Antibody replacements against an aldehyde-activating protein

The target is an aldehyde-activating protein from Burkholderiaceae, possibly a single domain of it. Its site is a short helical stretch and the surrounding loops, and the binder is an antibody Fv.

Target sequence: MELWIQPCTPCADLYGQPSTVEPHDTLTLIGADAVKDAQVEQHYTCTRCSAAFARILQGEPRKQVWLLLNAGQH

Starting design: VH: QVQLVQSGAEVKKPGASVKVSCKASGYIFTKARMHWVRQAPGQGLEWMGYIRPENGFTKYNEKFKGKATMTSDTSASTAYMELSSLRSDDTAVYYCARNEKSDFSLNYWGQGTTVTVSS VL: DIVMTQSPSTLSASVGDRVTITCKASQSVSKYLAWYQQKPGKAPKLLISDKDKLQSGVPSRFSGSGSGTEFTLTISSLQPDDFATYFCQQTFSFPWTFGQGTKLEIK

Predicted structure:
């Protein structure tokens, strides 16, 4: 039996959205990368489904989105 | 205060299309998702999908991909759902509904739009 | 898809009775279960979210319990206004799915 790797409702709703969309209530900020004191991306995990995200804060505006790095297991 | 008002009942023939509207008031339309739920006569509820009015993003229940098209008009604070190639088993009441931001439960509902498909 | 199964399909009861409706999920939905009430010709009304979070304006005689795969809705003392159809819904993952409904009828 394979584990189901689809993210939970809030994570499925969030991924691919512009980075201006706020994290949902079960995302935990676990780190951030910075260049010249400006954050270039933030990293989160979801306590509901263990999904991992990068929130891209710089670069081409179209690519400043929530990226799903790992859908997690639940 | 939050109110969702849907368009009136429709009677259609098989093969036609119908576009149901849902006009929102009492909140900032672009700040919340709009869901569509159907209920066939004597049947339970089926979640069809939602739209984010802020950017037009849609997510569909696979069952309704190709049948339903969800759009919105932010200047009119109105969401739309179009059903194509209607069949008699598309006869149902169609609801728009808005969820709470954090728990995704459907706490505000339109009054429903009855679509009847008969030959 | 997560299948939600309600029991019973129909329940006959008298005013003042304590009634319990059960909802089973085909896989765990954690706490992410909602209960709705629907009267004929009306839209569903949200009663309970997150298995046991009572919505504003809903009488305290309504309560929810359970977790994982099995949930209950309880009405501690049935009132005339409570005769309706009740649906559970999982909000854990898409597609969201509802139970088939439980019709609560006056005896």
């Amino acid at each position: 039996m394979e584990l189901w790797i689809q993210p939970c409702t809030p994570c499925a709703d969030l991924y691919g959205q512009p980075s201006t969309v706020e994290p949902h209530d079960t995302l935990t900020l676990i780190g951030a990368d910075a260049v010249k004191d400006a954050q270039v991306e933030q990293h989160y995990t979801c306590t509901r489904c263990s999904a991992a995200f990068a929130r891209i804060l710089q670069g081409e505006p179209r690519k400043q989105v929530w990226l799903l790095l790992n859908a997690g297991q639940h | 205060q939050v109110q969702l008002v849907q368009s009136g009942a429709e009677v259609k023939k098989p093969g036609a299309s119908v576009k149901v509207s849902c006009k929102a008031s009492g909140y900032i339309f672009t700040k919340a998702r709009m869901h569509w739920v159907r209920q066939a006569p004597g049947q339970g509820l089926e979640w069809m999908g939602y739209i984010r009015p802020e950017n037009g993003f849609t997510k569909y229940n696979e069952k309704f991909k190709g049948k339903a098209t969800m759009t919105s008009d932010t200047s009119a604070s109105t969401a739309y759902m179009e059903l194509s190639s209607l069949r008699s088993d598309d006869t149902a009441v169609y609801y728009c509904a808005r969820n709470e931001k954090s728990d995704f439960s459907l706490n505000y509902w339109g009054q429903g739009t009855t679509v009847t498909v008969s030959s | 898809d997560i299948v939600m199964t309600q029991s019973p399909s129909t329940l006959s009861a008298s005013v003042g009775d304590r009634v319990t409706i059960t909802c089973k999920a085909s896989q765990s939905v954690s706490k992410y279960l909602a209960w709705y009430q629907q009267k004929p010709g009306k839209a569903p009304k949200l009663l309970i979210s997150d298995k046991d979070k009572l919505q504003s304006g809903v009488p305290s005689r309504f309560s929810g319990s359970g977790s994982g795969t099995e949930f209950t809705l309880t009405i501690s003392s049935l009132q005339p206004d409570d005769f309706a159809t009740y649906f559970c819904q999982q909000t854990f993952s898409f597609p969201w799915t509802f139970g088939q409904g439980t019709k609560l009828e006056i005896k």

The target's helix carries T9, P10, A12 and D13, and its loops carry Q6, C8, Q17, D25 and R48, among others. Antibody residues are marked heavy or light, and unmarked residues belong to the target. Numbering is sequential along each chain. All structures and outcomes here are computed, and none comes from an experiment. The starting antibody is our first working design.

1. Q: Heavy R52, in CDR-H2, forms a salt bridge with D13 and rests against Q17. What does heavy R52K do?

A: The modelled interaction gets weaker, so arginine stays. The variant cannot be placed reliably. Lysine keeps the charge, so arginine's reach or flat guanidinium group may matter.

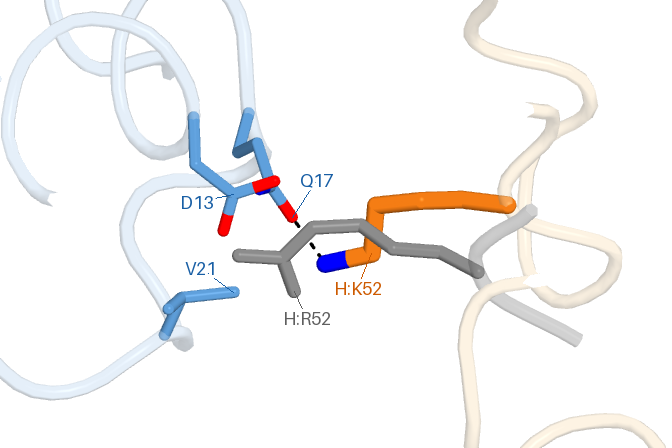
Heavy R52K near D13, Q17 and V21, with the old side chain gray, the new one orange and target residues blue. Each close-up shows one of several predicted models, with close polar atoms joined by dashes; the description keeps to bonds found in a majority of the models.

2. Q: In CDR-H3, heavy S102 grazes D25, while heavy F104 lies against T9, P10 and D13. How does heavy S102T+F104M fare?

A: The pair is expected to hurt and is dropped. No dependable structure emerges. Losing a ring against the helix is a plausible cause, but the replacements cannot be judged separately.

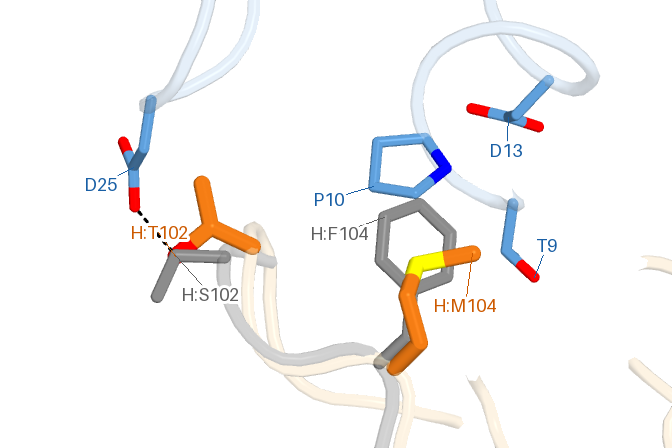
Heavy S102T+F104M with T9, P10, D13 and D25.

3. Q: Light F92, in CDR-L3, hydrogen-bonds to T9 through its backbone and contacts R48 and H74. What follows from light F92W?

A: The modelled interaction gets stronger, and the replacement joins the working design. Tryptophan keeps the backbone bonding and sits against C8, R48 and C49. Its larger ring probably covers this patch more fully.

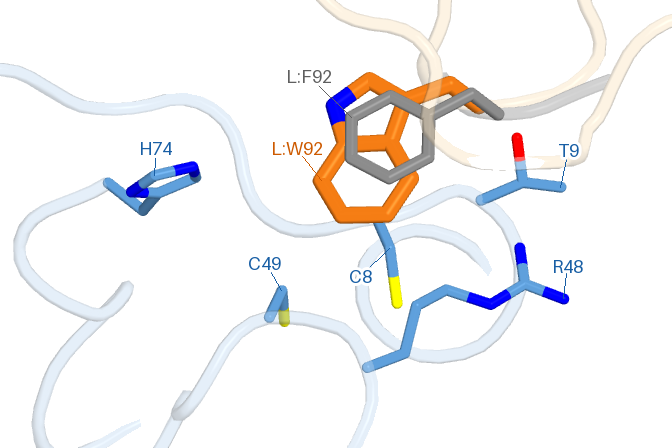
Light F92W with C8, T9, R48, C49 and H74.

4. Q: Light Y32, in CDR-L1, leans on R48 and hydrogen-bonds to it. What about light Y32D?

A: This is expected to hurt badly, and tyrosine stays. Aspartate could in principle pair with arginine, but there is no trustworthy arrangement to inspect. An opposite charge alone seems insufficient in this design.

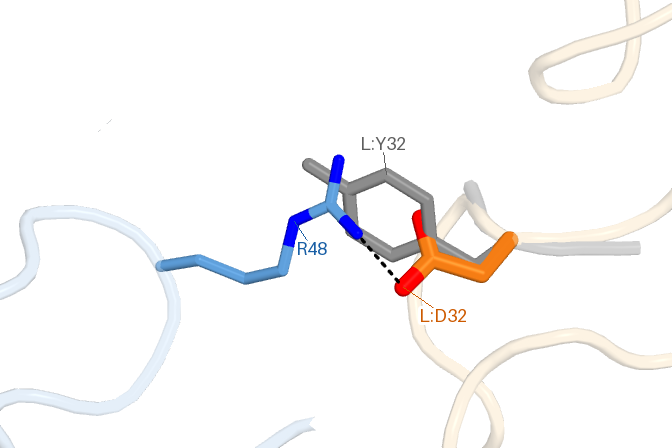
Light Y32D beside R48.

5. Q: Heavy F57, in CDR-H2, touches Q17, and light F94, in CDR-L3, covers T9 and A12. What happens with heavy F57Y + light F94L?

A: The modelled interaction gets much weaker, so neither is kept. The placement is uncertain, and the cost could come from the added hydroxyl, the lost ring or both.

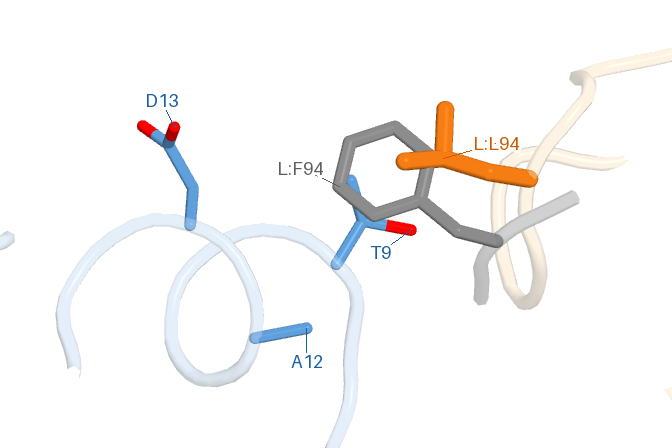
Light F94L with T9, A12 and D13.

6. Q: Heavy S102 only brushes D25. What would you expect from heavy S102D?

A: A much weaker modelled interaction leaves serine in place. Repulsion from D25 is conceivable in this setting, but without a reliable structure the cause stays open.

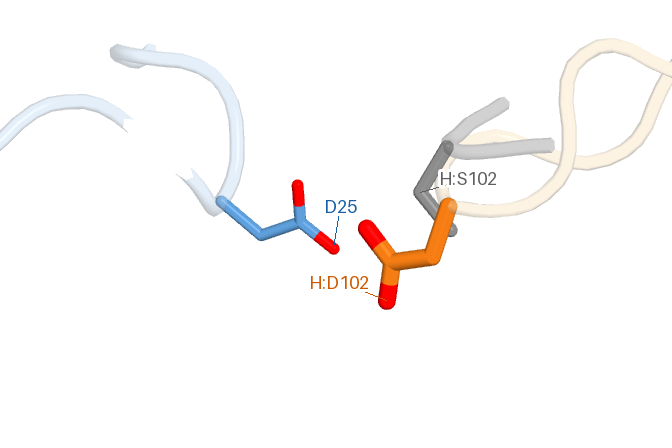
Heavy S102D beside D25.

7. Q: Heavy R52 still pairs with D13 and contacts Q17. How does heavy R52K behave with light W92 present?

A: It is expected to hurt, this time greatly, and is set aside. Again the complex cannot be positioned with confidence. The repeat suggests that this position needs more than a positive charge.

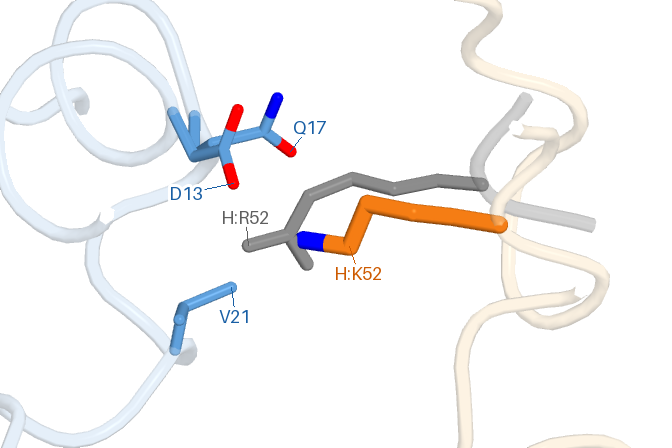
Heavy R52K with D13, Q17 and V21.

8. Q: Light W96, in CDR-L3, presses on T9 and hydrogen-bonds to it. Where does light W96L lead?

A: It is expected to help and is carried forward. Leucine scarcely reaches T9, and light W92 and light S93 give up some backbone bonding to that residue, while heavy S102 settles against P10. The smaller side chain may let the interface reseat, though the contacts do not clearly explain the gain.

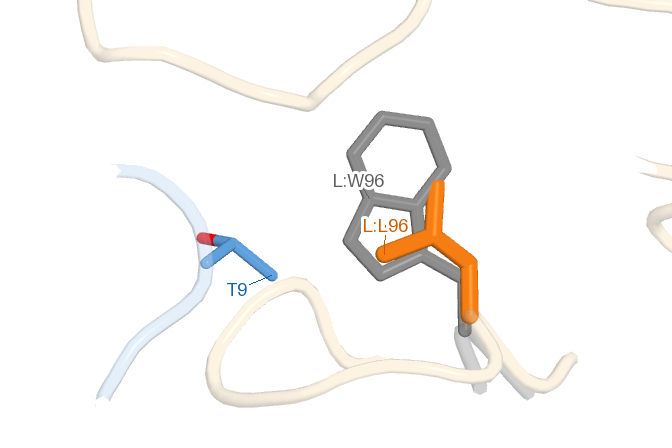
Light W96L beside T9.

9. Q: Heavy S102 now touches P10 and hydrogen-bonds to D25. What does heavy S102D do here?

A: The modelled interaction is essentially unchanged, and serine stays. Aspartate contacts P10, H24 and D25 and bonds to the D25 backbone, while heavy K59 meets A12. The like charge of D25 may offset these gains. Compared with round 6, the same replacement has a different effect in altered surroundings.

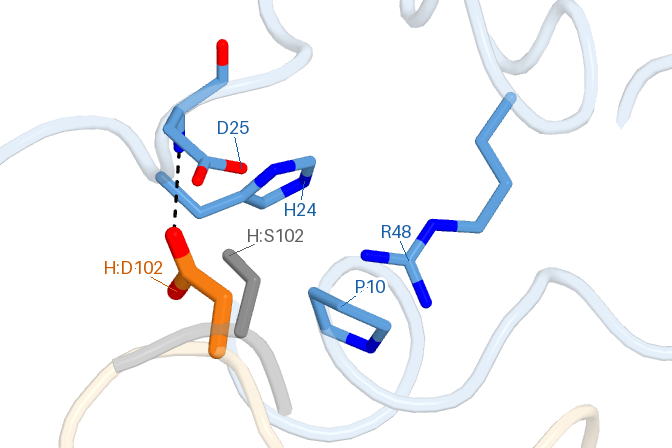
Heavy S102D with P10, H24, D25 and R48.

10. Q: Light F94 lies over T9 and A12. What comes of light F94T?

A: The modelled interaction gets far weaker, and phenylalanine is retained. Threonine only skims Q6 and T9. The backbones of light T91 and light W92 gain bonds to R48, the latter also to T9, while light Y32 loses its bond to R48. These gains apparently cannot replace a broad nonpolar surface on the helix.

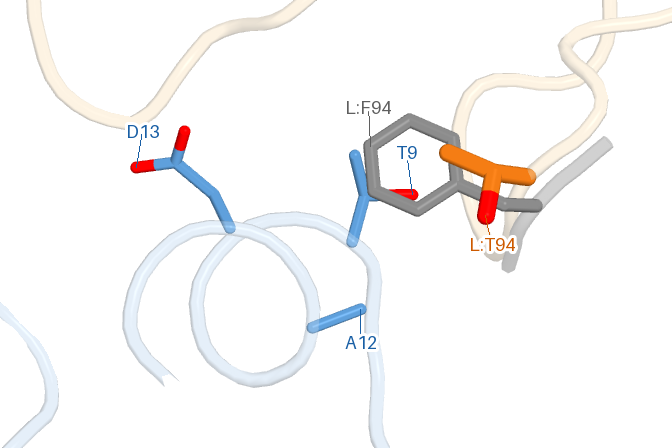
Light F94T with T9, A12 and D13.

11. Q: Light Y32 offers R48 both packing and a hydrogen bond. How does light Y32L compare?

A: It is expected to hurt considerably and is discarded. Leucine touches C8 and R48, but its side chain cannot hydrogen-bond. Although light D50 gains a salt bridge with R48, light W92 comes away from R48 and heavy S102 from P10. The missing polar group and the disturbed packing may both contribute.

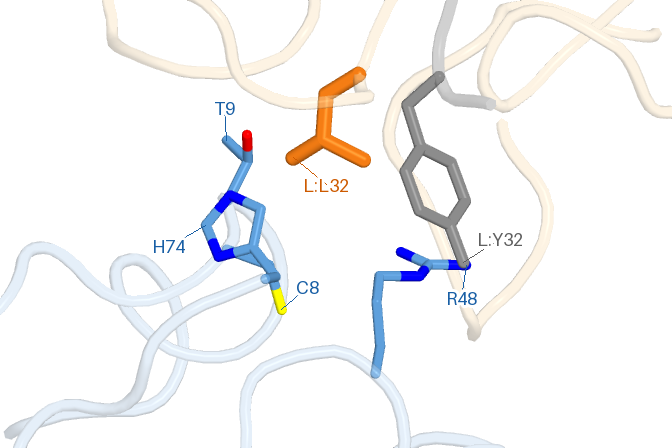
Light Y32L with C8, T9, R48 and H74.

12. Q: Light Y32 still holds R48, and light S93, in CDR-L3, makes faint contact with P7 and T9. What about light Y32D+S93V?

A: The modelled interaction gets stronger, and both enter the working design. Light D32 forms a salt bridge with R48, and light V93 rests on Q6. R48 also gains a hydrogen bond from light S30 and packing from light K31. Aspartate fares poorly in round 4, so its value probably depends on light V93, light L96 or both.

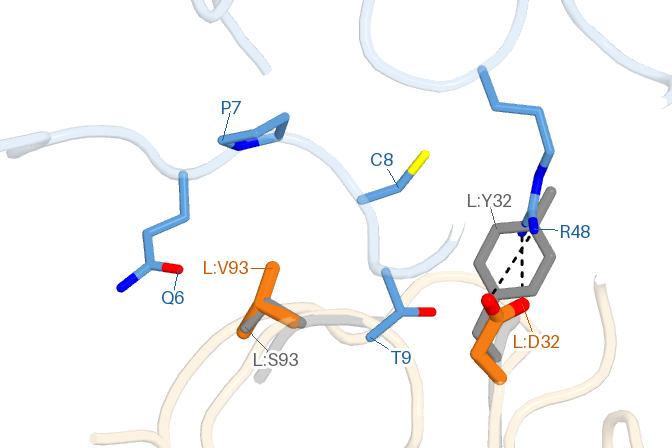
Light Y32D+S93V with Q6, P7, C8, T9 and R48.

13. Q: Heavy R33, in CDR-H1, lies against D13 and forms a salt bridge with it. What does heavy R33Y bring?

A: Predicted binding weakens sharply, so arginine remains. Tyrosine still touches D13 and hydrogen-bonds to it, which suggests that the missing ingredient is positive charge.

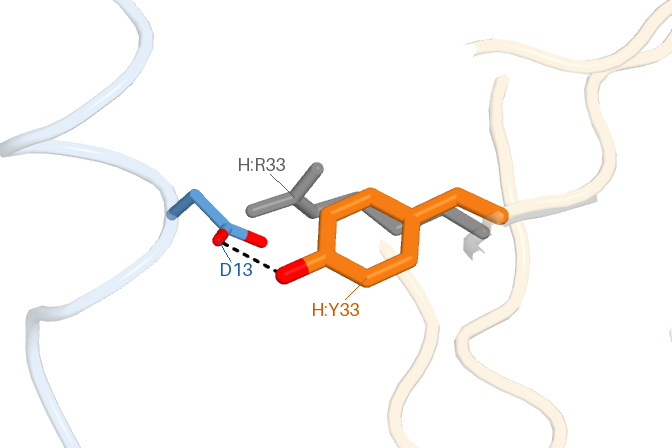
Heavy R33Y beside D13.

14. Q: Heavy F57 rests on Q17, and the backbone of light T91, in CDR-L3, bonds to T9. How does heavy F57T + light T91L turn out?

A: Together they are expected to hurt a great deal, and neither is adopted. Heavy T57 hydrogen-bonds to Q17, and light L91 keeps the backbone bond. However, heavy R33 loses its packing on D13, and heavy S102 and heavy F104 leave P10. Either replacement might loosen the fit around the helix.

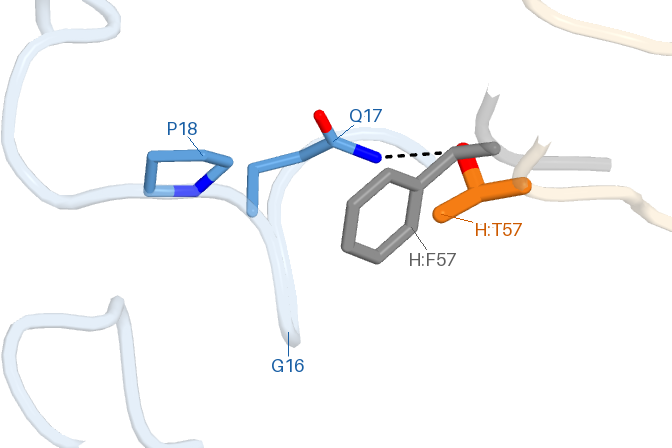
Heavy F57T with G16, Q17 and P18.

15. Q: Heavy R33 pairs with D13, and heavy S102 contacts P10. What is the effect of heavy R33Y+S102T?

A: The modelled interaction gets much weaker, and the working design stands. Tyrosine hydrogen-bonds to D13, threonine keeps the P10 contact, and light K31 parts from R48. Given round 13, the lost salt bridge is probably enough to explain this.

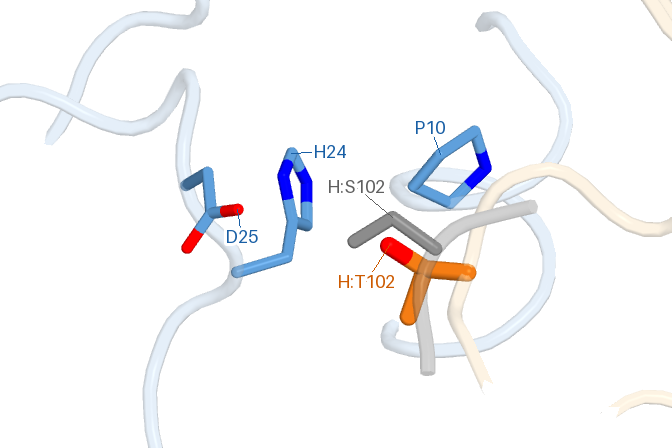
Heavy S102T with P10, H24 and D25.

16. Q: Starting from those same contacts with D13 and P10, what does heavy R33L+S102K do?

A: It is expected to hurt severely and is not kept. Leucine hardly reaches D13, and lysine leaves P10 for a glancing contact with D25. Heavy R52 gains a hydrogen bond to Q17. The lysine forms no salt bridge, so it probably does little to offset the one lost at D13.

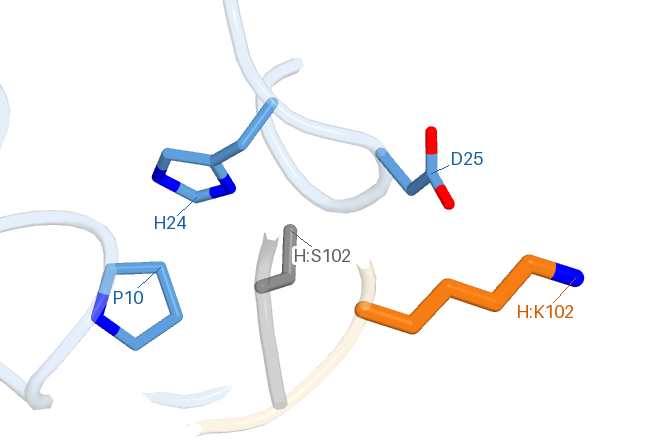
Heavy S102K with P10, H24 and D25.

17. Q: Heavy F57 sits against Q17, and light V93 against Q6. What happens with heavy F57R + light V93S?

A: The pair gives a far weaker modelled interaction and is dropped. Arginine bonds to the G16 backbone and touches P18, while serine only brushes Q6, P7 and T9. Light S30 and light K31 release R48, and light W92 leaves C49. Valine may help organize these light-chain contacts, but its part is not isolated.

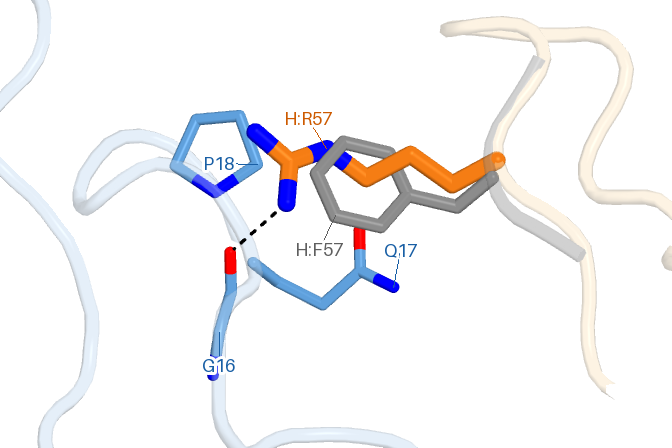
Heavy F57R with G16, Q17 and P18.

18. Q: Light W92 covers C8, R48, C49 and H74, and light F94 covers T9, A12 and D13. Their backbones bond to T9 and Q6, respectively. How does light W92F+F94L fare?

A: The modelled interaction gets weaker, so neither is taken up. Light F92 lacks the C49 contact, and light L94 keeps only T9 and A12. Backbone bonding to T9 increases, but heavy S102 leaves P10 and light K31 leaves R48. The smaller side chains probably cover the site less well, though their shares are unknown.

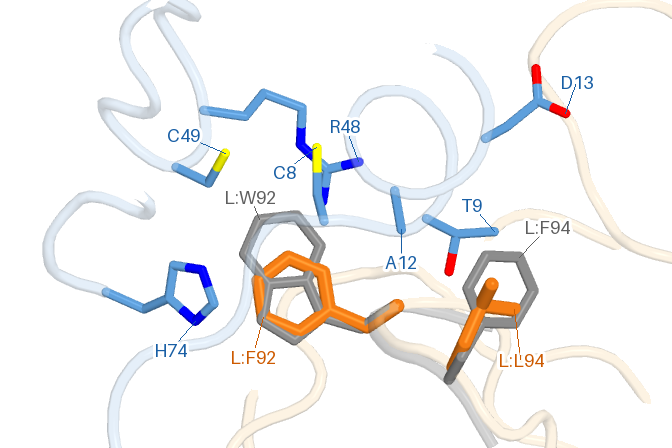
Light W92F+F94L with C8, T9, A12, D13, R48, C49 and H74.

The best design overall is the working design from round 12. It carries light Y32D+F92W+S93V+W96L with an unchanged heavy chain, and its modelled interaction is far stronger than at the start, with a confidently predicted interface.

Final design: VH: QVQLVQSGAEVKKPGASVKVSCKASGYIFTKARMHWVRQAPGQGLEWMGYIRPENGFTKYNEKFKGKATMTSDTSASTAYMELSSLRSDDTAVYYCARNEKSDFSLNYWGQGTTVTVSS VL: DIVMTQSPSTLSASVGDRVTITCKASQSVSKDLAWYQQKPGKAPKLLISDKDKLQSGVPSRFSGSGSGTEFTLTISSLQPDDFATYFCQQTWVFPLTFGQGTKLEIK

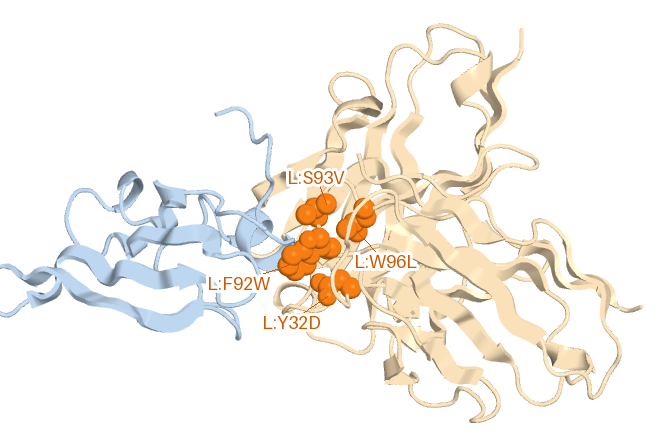
The whole final complex, with the target pale blue, the binder pale orange and side chains that differ from the start as orange spheres.

What, then, does this target want from a binder? At D13, the predictions favor salt bridges from heavy R33 and heavy R52, alongside a hydrogen bond from heavy Y50. Across the helix they favor the aromatic rings of light F94 and, less certainly, heavy F104, with the CDR-L3 backbone bonding to T9. Heavy N55 and heavy F57 meet Q17.

Around R48, the predictions favor the large ring of light W92, and the acidic light D32 when accompanied by light V93 and light L96. Leucine is preferred to tryptophan at light 96, even though it touches the target less. At heavy 102, nothing tried improves on the small serine.

They argue against neutral residues at heavy 33, lysine at heavy 52, a small polar residue at light 94 and leucine at light 32. Any new charge needs judging in its surroundings, since the same aspartate can fare very differently once nearby residues change.